# Designing a minibinder against ribonuclease VapC

The target is ribonuclease VapC from Alphaproteobacteria.

Target sequence: MIVLDTSAMVAIVQREPEAEAFSDMVARAGALAVSALILFETRTVIGKGRTPPRLSEFEVWFVGISAKVFPFDAAMADAAYAAYSRYGKGVHPRARLNICDCAAYALAKSLDAPLLFKGADFRHTDVTAAI

Starting binder sequence: MSSEADRELLRKVAAFMKKVVRKHGGDDPKVRKKVEKELLEKIKENFPELRERFSDEEILNMIDFMFTPVEKRLRMKAKQQ

Folding the sequences together gives this model.
Amino acid sequence: MIVLDTSAMVAIVQREPEAEAFSDMVARAGALAVSALILFETRTVIGKGRTPPRLSEFEVWFVGISAKVFPFDAAMADAAYAAYSRYGKGVHPRARLNICDCAAYALAKSLDAPLLFKGADFRHTDVTAAI
Amino acid sequence: MSSEADRELLRKVAAFMKKVVRKHGGDDPKVRKKVEKELLEKIKENFPELRERFSDEEILNMIDFMFTPVEKRLRMKAKQQ
Repeated sequence: MIVLDTSAMVAIVQREPEAEAFSDMVARAGALAVSALILFETRTVIGKGRTPPRLSEFEVWFVGISAKVFPFDAAMADAAYAAYSRYGKGVHPRARLNICDCAAYALAKSLDAPLLFKGADFRHTDVTAAI
Repeated sequence: MSSEADRELLRKVAAFMKKVVRKHGGDDPKVRKKVEKELLEKIKENFPELRERFSDEEILNMIDFMFTPVEKRLRMKAKQQ
């Protein structure tokens, strides 16, 4: 099982340099998990774009990968806040996770699963990286 | 008119697309092109309300986004022994 961060899904659908490697990981994964909060964040990112992919194209792609969406409930809010208190922006000098990053982190830890992400911030946490 | 109603309609259309693409989808470009044309017509027939919100070109772009992950998975499966 692999948990997807916003940065990974955006990289794939917008065809960033990492898209091929991330798509390979998604295709090989036995199961995919996404926090409902990360799905919301990803929609806001894609919905603001002026060029393809449009939100409709993202939604179709997302159905195609067959990811399980996990609710962001009170237990997940507690876990995400615990992550923020350790690695949050303004708390940790290098990790600097925002609220949504903490939701992705918390889901990955709760499932004991690697997180697929782009960028440096998660590398300064104890999350297992999928790449 | 609700964006939530639009997303629910789109989920239903995407589920329909996924079923068709998995059943007929391969990596042969001629087969893919034929399936895409047939899928466009089937979507217009089964989801007439979709045409009020999306052009044929937009629906074809959605179909392409459905095919991309399916084709990638088929290629990965073919590399397994």

All structures and binding effects here come from computation rather than measurement.

## Round 1

We begin with Phe65→Val/Met66→Asn in the binder's fourth helix. Phe65 rests against target Val13, Pro53, Glu57 and Trp61, and Met66 against target Val60, Val63 and Gly64. The change is predicted to decrease affinity sharply.

The variant cannot be placed reliably on the target. Shrinking one hydrophobic side chain and making its neighbour polar probably sacrifices buried surface. The starting sequence remains our working design.

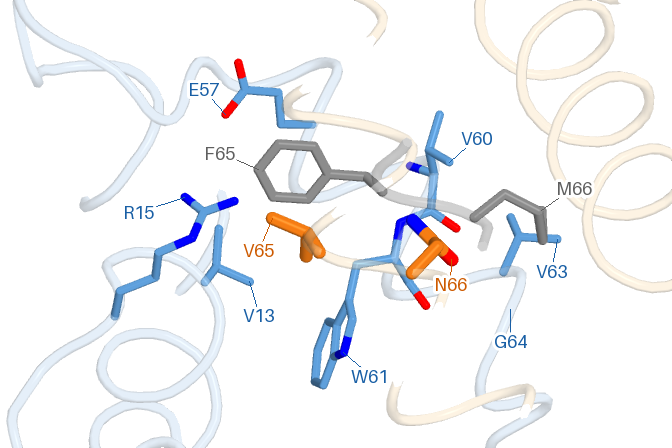
Phe65→Val/Met66→Asn, with old side chains in gray, new ones in orange and target residues, including Val13, Val60 and Trp61, in blue. Dashes in these pictures mark polar contacts in a single prediction; the description keeps to bonds found in a majority of the models.

## Round 2

Met66→Arg/Pro69→Ala replaces the same methionine and a proline that lies against target Trp61, Gly64 and Ile65. Given these substitutions, the variant is expected to fall far short of the working design.

Again no dependable binding geometry emerges. A charge may be costly on this nonpolar surface, although losing the proline could also matter.

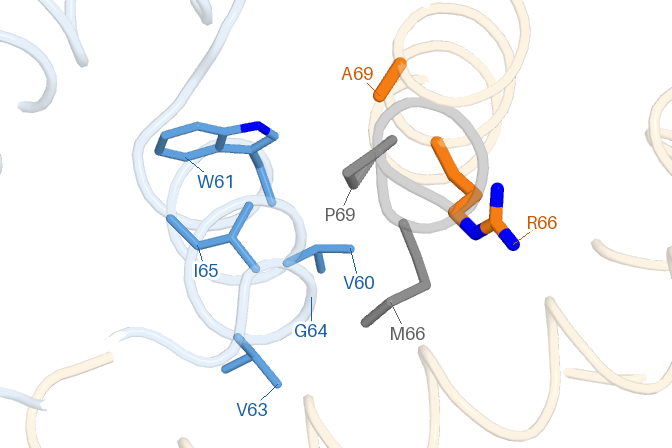
Met66→Arg/Pro69→Ala near target Val60, Trp61, Gly64 and Ile65.

## Round 3

Next is Met17→Leu/Lys72→Gly. Met17, in the first helix, touches target Val60. Lys72, in the fourth, forms salt bridges with target Glu20 and Asp24 and leans on Ser23 and Ala27. The pair pushes predicted binding steeply downward.

The binder's placement is uncertain. Glycine cannot form salt bridges and tends to loosen helices, a plausible cause that we cannot separate from the leucine's effect.

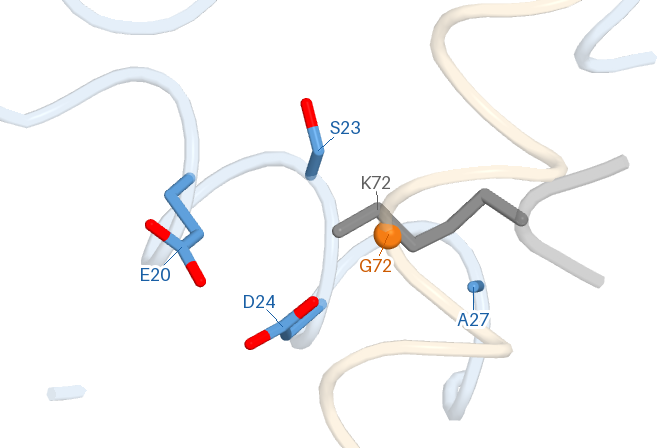
Lys72→Gly beside target Glu20, Ser23, Asp24 and Ala27.

## Round 4

Ala14→Trp/Met66→Val alters residues in the first and fourth helices that both meet target Val60 and Val63. The computed outcome is a strongly destabilized complex.

There is no trustworthy structure to inspect. Tryptophan may be too large for the alanine's space, while valine is shorter than methionine and less suited to a helix.

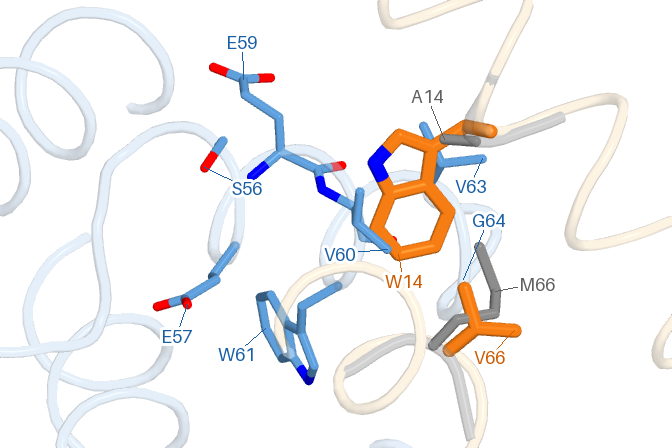
Ala14→Trp/Met66→Val laid onto the working design's pose, near target Val60, Val63 and Gly64.

## Round 5

Met62→Glu changes a single fourth-helix residue that sits against target Val60. The prediction marks this variant as a much worse binder.

No clear bound arrangement is found. Glutamate would probably give up favorable contact with water to approach the target's valine, which offers no compensating charge.

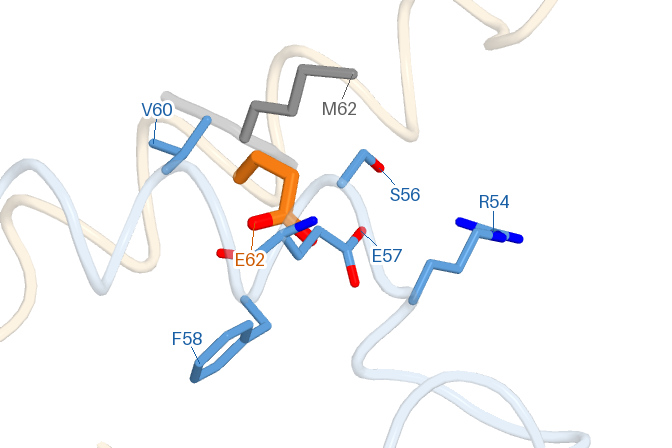
Met62→Glu laid onto the working design's pose, near target Ser56, Glu57 and Val60.

## Round 6

Lys18→Ser shortens a first-helix residue that lies along target Val63 and hydrogen-bonds to its backbone and to target Ser66. This change decreases the binder's predicted affinity.

Serine makes no lasting contact with the target. It can form hydrogen bonds, but apparently lacks the reach to do so here.

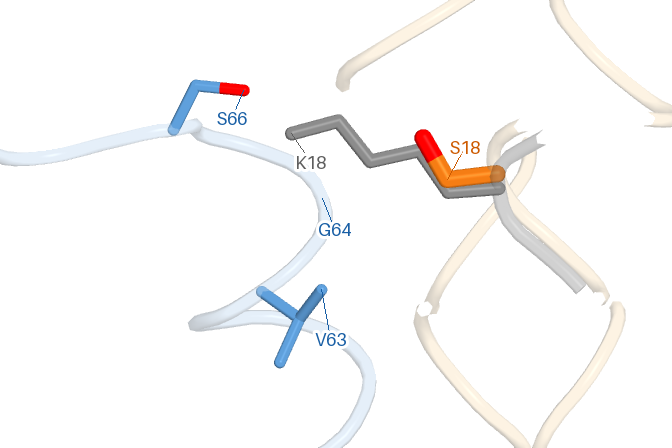
Lys18→Ser beside target Val63, Gly64 and Ser66.

## Round 7

Met76→Ala trims a residue late in the fourth helix that contacts target Asp24, Ala27 and Arg28. With this substitution, the variant is expected to surpass the working design in binding.

Alanine only grazes target Ala27 and Arg28. Elsewhere, binder Met62 gains contact with target Glu57, and binder Arg7 is no longer near the like-charged target Arg43. A small, helix-favoring residue at this partly charged edge may let the binder settle better. We carry Ala76 forward.

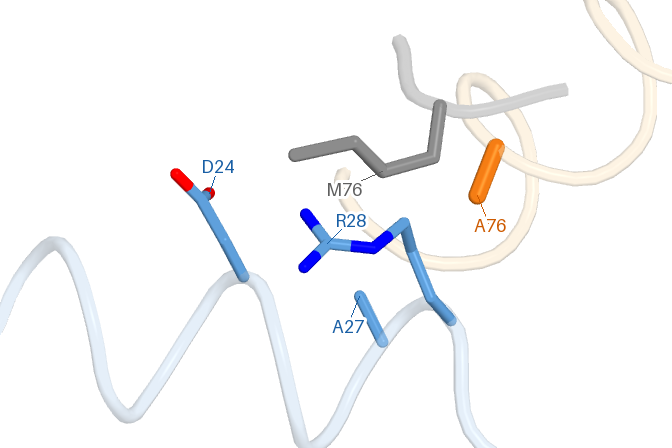
Met76→Ala beside target Asp24, Ala27 and Arg28.

## Round 8

Met66→Gln/Pro69→Arg revisits the residues covering target Val60, Trp61, Val63, Gly64 and Ile65. In the model, the pair drives binding far downward.

Gln66 hydrogen-bonds to the backbone of target Val60, and Arg69 to that of target Gly64. However, position 69 leaves target Trp61, and both position 66 and binder Lys18 lose target Val63. The new hydrogen bonds seemingly cannot repay the disrupted fit.

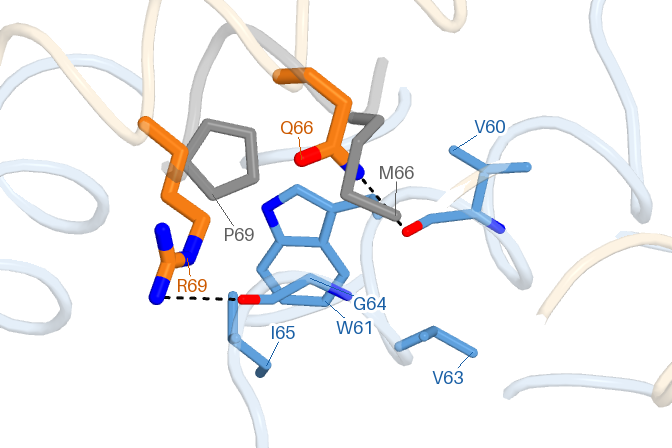
Met66→Gln/Pro69→Arg near target Val60, Trp61, Val63 and Gly64.

## Round 9

Phe65→Val/Lys72→Arg replaces the ring beside target Val13 and Trp61 and the lysine paired with target Glu20 and Asp24. The predicted outcome is a far less stable complex.

Val65 keeps target Glu57 and Trp61 but misses Val13 and Pro53, while Arg72 loses target Asp24 and Ala27. Valine probably underfills the ring's site, though either substitution could contribute.

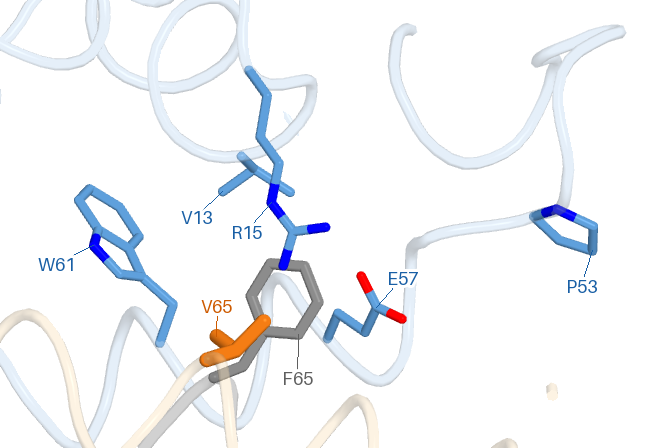
Phe65→Val among target Val13, Pro53, Glu57 and Trp61.

## Round 10

In Arg7→Leu/Phe54→Tyr, the first-helix arginine has no persistent target partner, and the loop phenylalanine touches target Ser56. By prediction, this is probably a better binder.

Leu7 now rests against target Glu59, and Tyr54 stays on target Ser56, although binder Met62 loses target Glu57. Leucine may help by adding contact and removing positive charge in the region of target Arg43, or tyrosine may suit the polar rim. Both enter the working design.

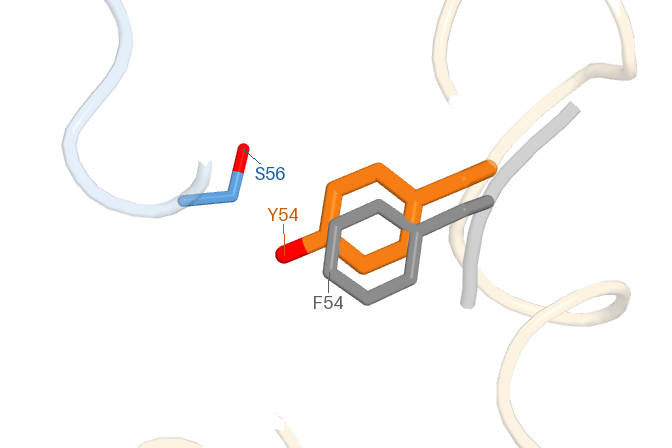
Phe54→Tyr beside target Ser56.

## Round 11

Met62→Gln puts an uncharged amide where methionine now touches target Ser56 and Val60. The change greatly decreases computed affinity.

Gln62 hydrogen-bonds to target Ser56 but leaves Val60, and binder Tyr54 loses its contact with that serine. Since glutamate also fares badly here, the likely problem is polarity in general rather than charge alone.

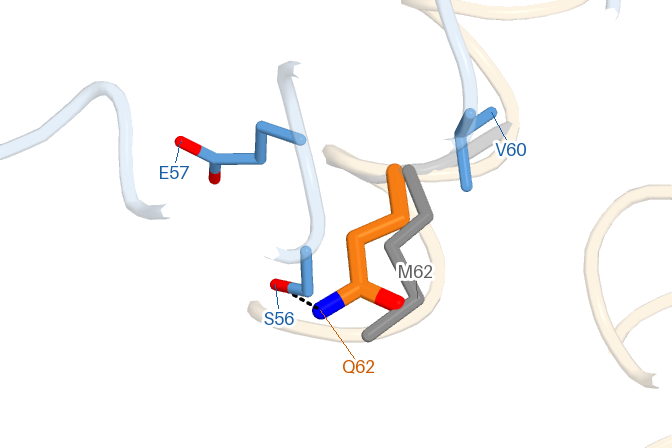
Met62→Gln near target Ser56, Glu57 and Val60.

## Round 12

Asn61→Gly/Met66→Leu changes a fourth-helix asparagine that now only brushes target Glu57, along with the methionine over target Val60, Val63 and Gly64. Given this pair, the variant is expected to bind better than the working design.

Gly61 remains marginal, and Leu66 holds target Val60 and Gly64. Binder Met17 and Lys18 lose some packing, so the contacts do not explain the gain. Leucine is both hydrophobic and helix-favoring, unlike the earlier replacements at 66, but its effect is not isolated. We keep both substitutions.

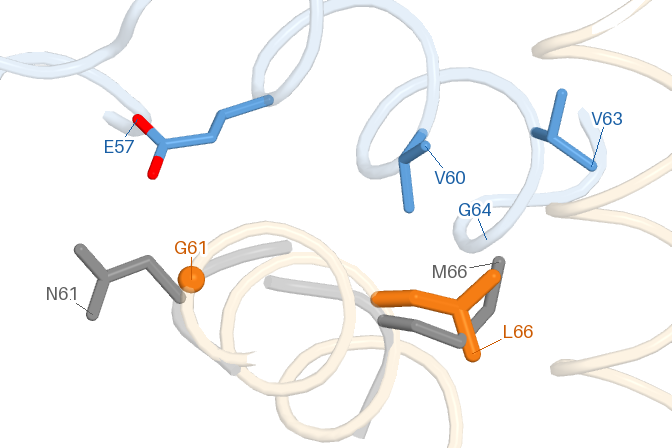
Asn61→Gly/Met66→Leu near target Glu57, Val60, Val63 and Gly64.

## Round 13

Phe65→Leu/Pro69→His replaces binder residues that both lie against target Trp61. Together they push modelled binding downward.

Leu65 loses target Pro53 but picks up Arg15, while His69 trades target Trp61 and Gly64 for Val26 and Ala27. Binder Lys18 also shifts its hydrogen bond from the backbone of target Val63 to that of Gly64. The interface seems to rearrange into a poorer fit.

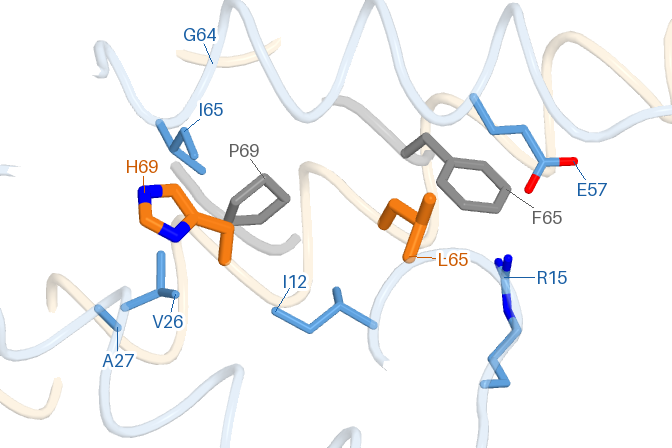
Phe65→Leu/Pro69→His near target Arg15, Val26, Ala27, Glu57 and Ile65.

## Round 14

Lys12→Gln/Phe65→Leu combines a first-helix position lacking stable target contact with the ring that meets target Val13, Pro53, Glu57 and Trp61. The expected outcome is a severely destabilized complex.

Gln12 stays unengaged, and Leu65 retains only target Glu57 and Trp61. The salt bridge between binder Glu58 and target Arg54 also disappears. Because position 12 has no partner, the missing ring is the likelier cause.

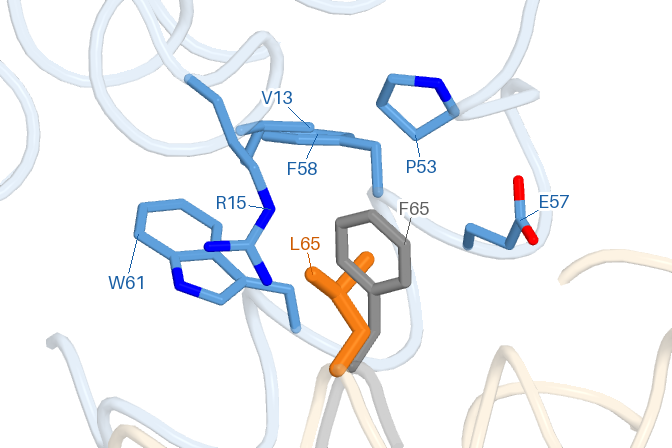
Phe65→Leu among target Val13, Pro53, Glu57 and Trp61.

## Round 15

Arg73→Lys/Lys79→Glu lies toward the end of the fourth helix. Arg73 hydrogen-bonds to the backbone of target Val26 and Ala29, whereas Lys79 has no regular partner. The computation suggests a roughly neutral change.

Lys73 loses those bonds and merely skims target Ala27 and Ala29, while Glu79 forms a salt bridge with target Arg28. The effects may cancel, or both may be small. The working design stands.

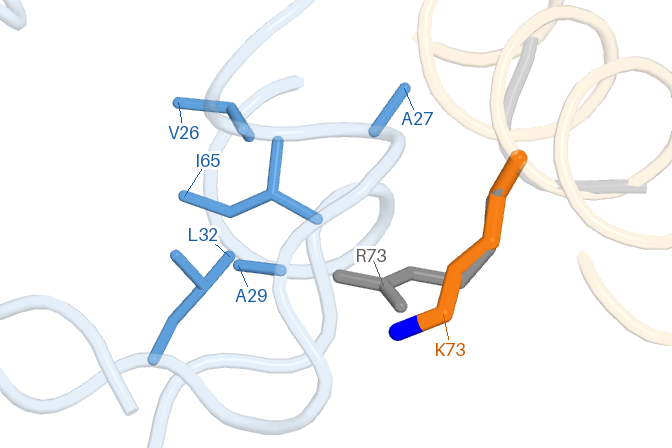
Arg73→Lys near target Val26, Ala27 and Ala29.

## Round 16

Lys72→Arg/Lys79→Glu repeats the substitution at 79 and alters the lysine that bridges target Glu20 and Asp24. This change does not appreciably alter predicted affinity.

Arg72 keeps target Glu20 and Ser23 but loses Asp24 and Ala27, and Glu79 again pairs with target Arg28. Salt bridges at an interface's edge compete with water, so exchanging them may matter little. Neither substitution is kept.

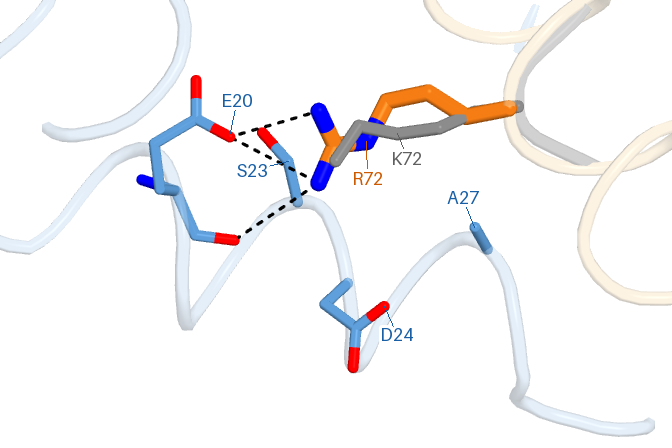
Lys72→Arg beside target Glu20, Ser23, Asp24 and Ala27.

## Round 17

Phe65→Leu/Lys72→Arg returns to the ring beside target Trp61 and the lysine facing target Glu20 and Asp24. The variant is expected to bind far more weakly than the working design.

Arg72 preserves the lysine's contacts, but Leu65 holds only target Glu57, and binder Glu58 again parts from target Arg54. This points to position 65 as the probable cause.

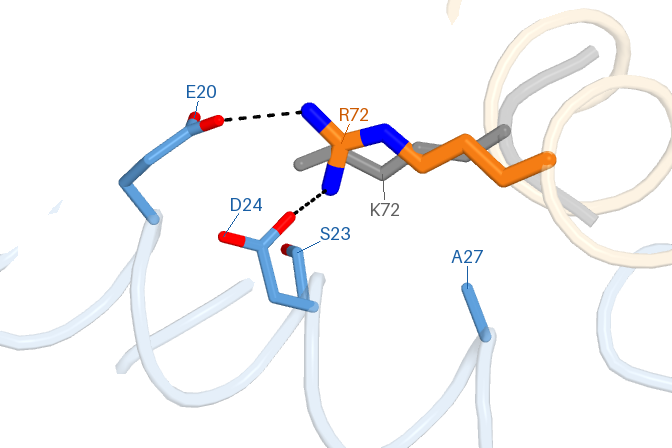
Lys72→Arg with target Glu20, Ser23, Asp24 and Ala27.

## Round 18

Met62→Gln/Lys72→Arg changes that same salt-bridging lysine and the methionine on target Val60. The pair sends predicted binding sharply downward.

Arg72 maintains the salt bridges, while Gln62 makes only glancing contact with target Ser56, Glu57 and Val60. Binder Tyr54 and Glu58 lose their partners, although the first helix gains contacts. Glutamine is probably responsible, given its similar effect alone in round 11.

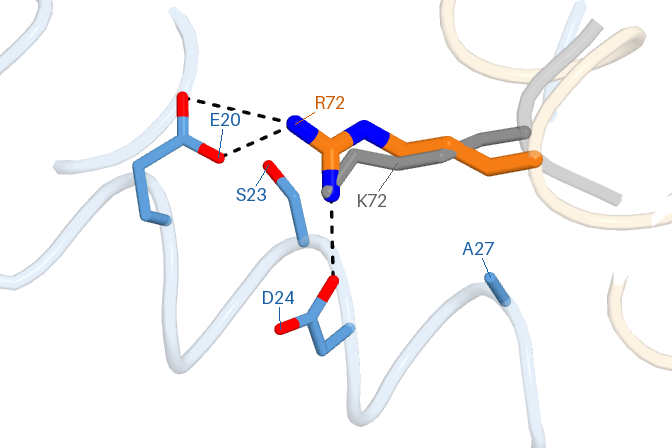
Lys72→Arg near target Glu20, Ser23, Asp24 and Ala27.

## What this target wants from a binder

The best design comes from round 12 and carries Arg7→Leu/Phe54→Tyr/Asn61→Gly/Met66→Leu/Met76→Ala. It is predicted to bind far better than the starting design, with a confidently modelled interface.

Final binder sequence: MSSEADLELLRKVAAFMKKVVRKHGGDDPKVRKKVEKELLEKIKENFPELRERYSDEEILGMIDFLFTPVEKRLRAKAKQQ

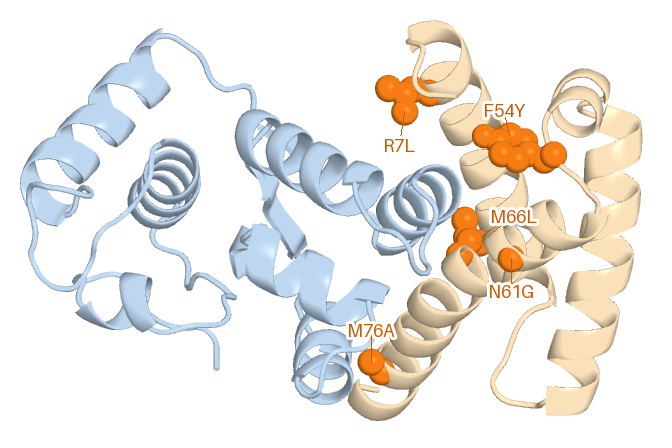
The final complex, with the target in pale blue, the binder in pale orange and side chains that differ from the start as orange spheres.

The predictions favor a hydrophobic face on the binder's fourth helix, laid against the target helix that bears Val60, Trp61 and Gly64. The clearest evidence is at binder position 62, where methionine far outperforms glutamate or glutamine. Position 65 appears to need phenylalanine's broad ring, since every variant with valine or leucine there loses predicted affinity. Leucine or methionine at 66 and proline at 69 complete the favored face, although positions 65, 66 and 69 are only ever changed alongside another residue.

Around this core, the models favor long, positive side chains on the binder. Lys18 reaches target Ser66 and the backbone of Val63, and Lys72 meets target Glu20 and Asp24, with arginine apparently tolerated at 72. Alanine is preferred to methionine at binder position 76, and Leu7 with Tyr54 is favorable as a pair.

The predictions argue against polar or charged residues in the core, even when they add hydrogen bonds, and against shortening binder Lys18. More tentatively, they discourage bulk at binder position 14 and glycine at 72. Variants with an extra salt bridge to target Arg28 show no net computed gain, so preserving the nonpolar fit comes first.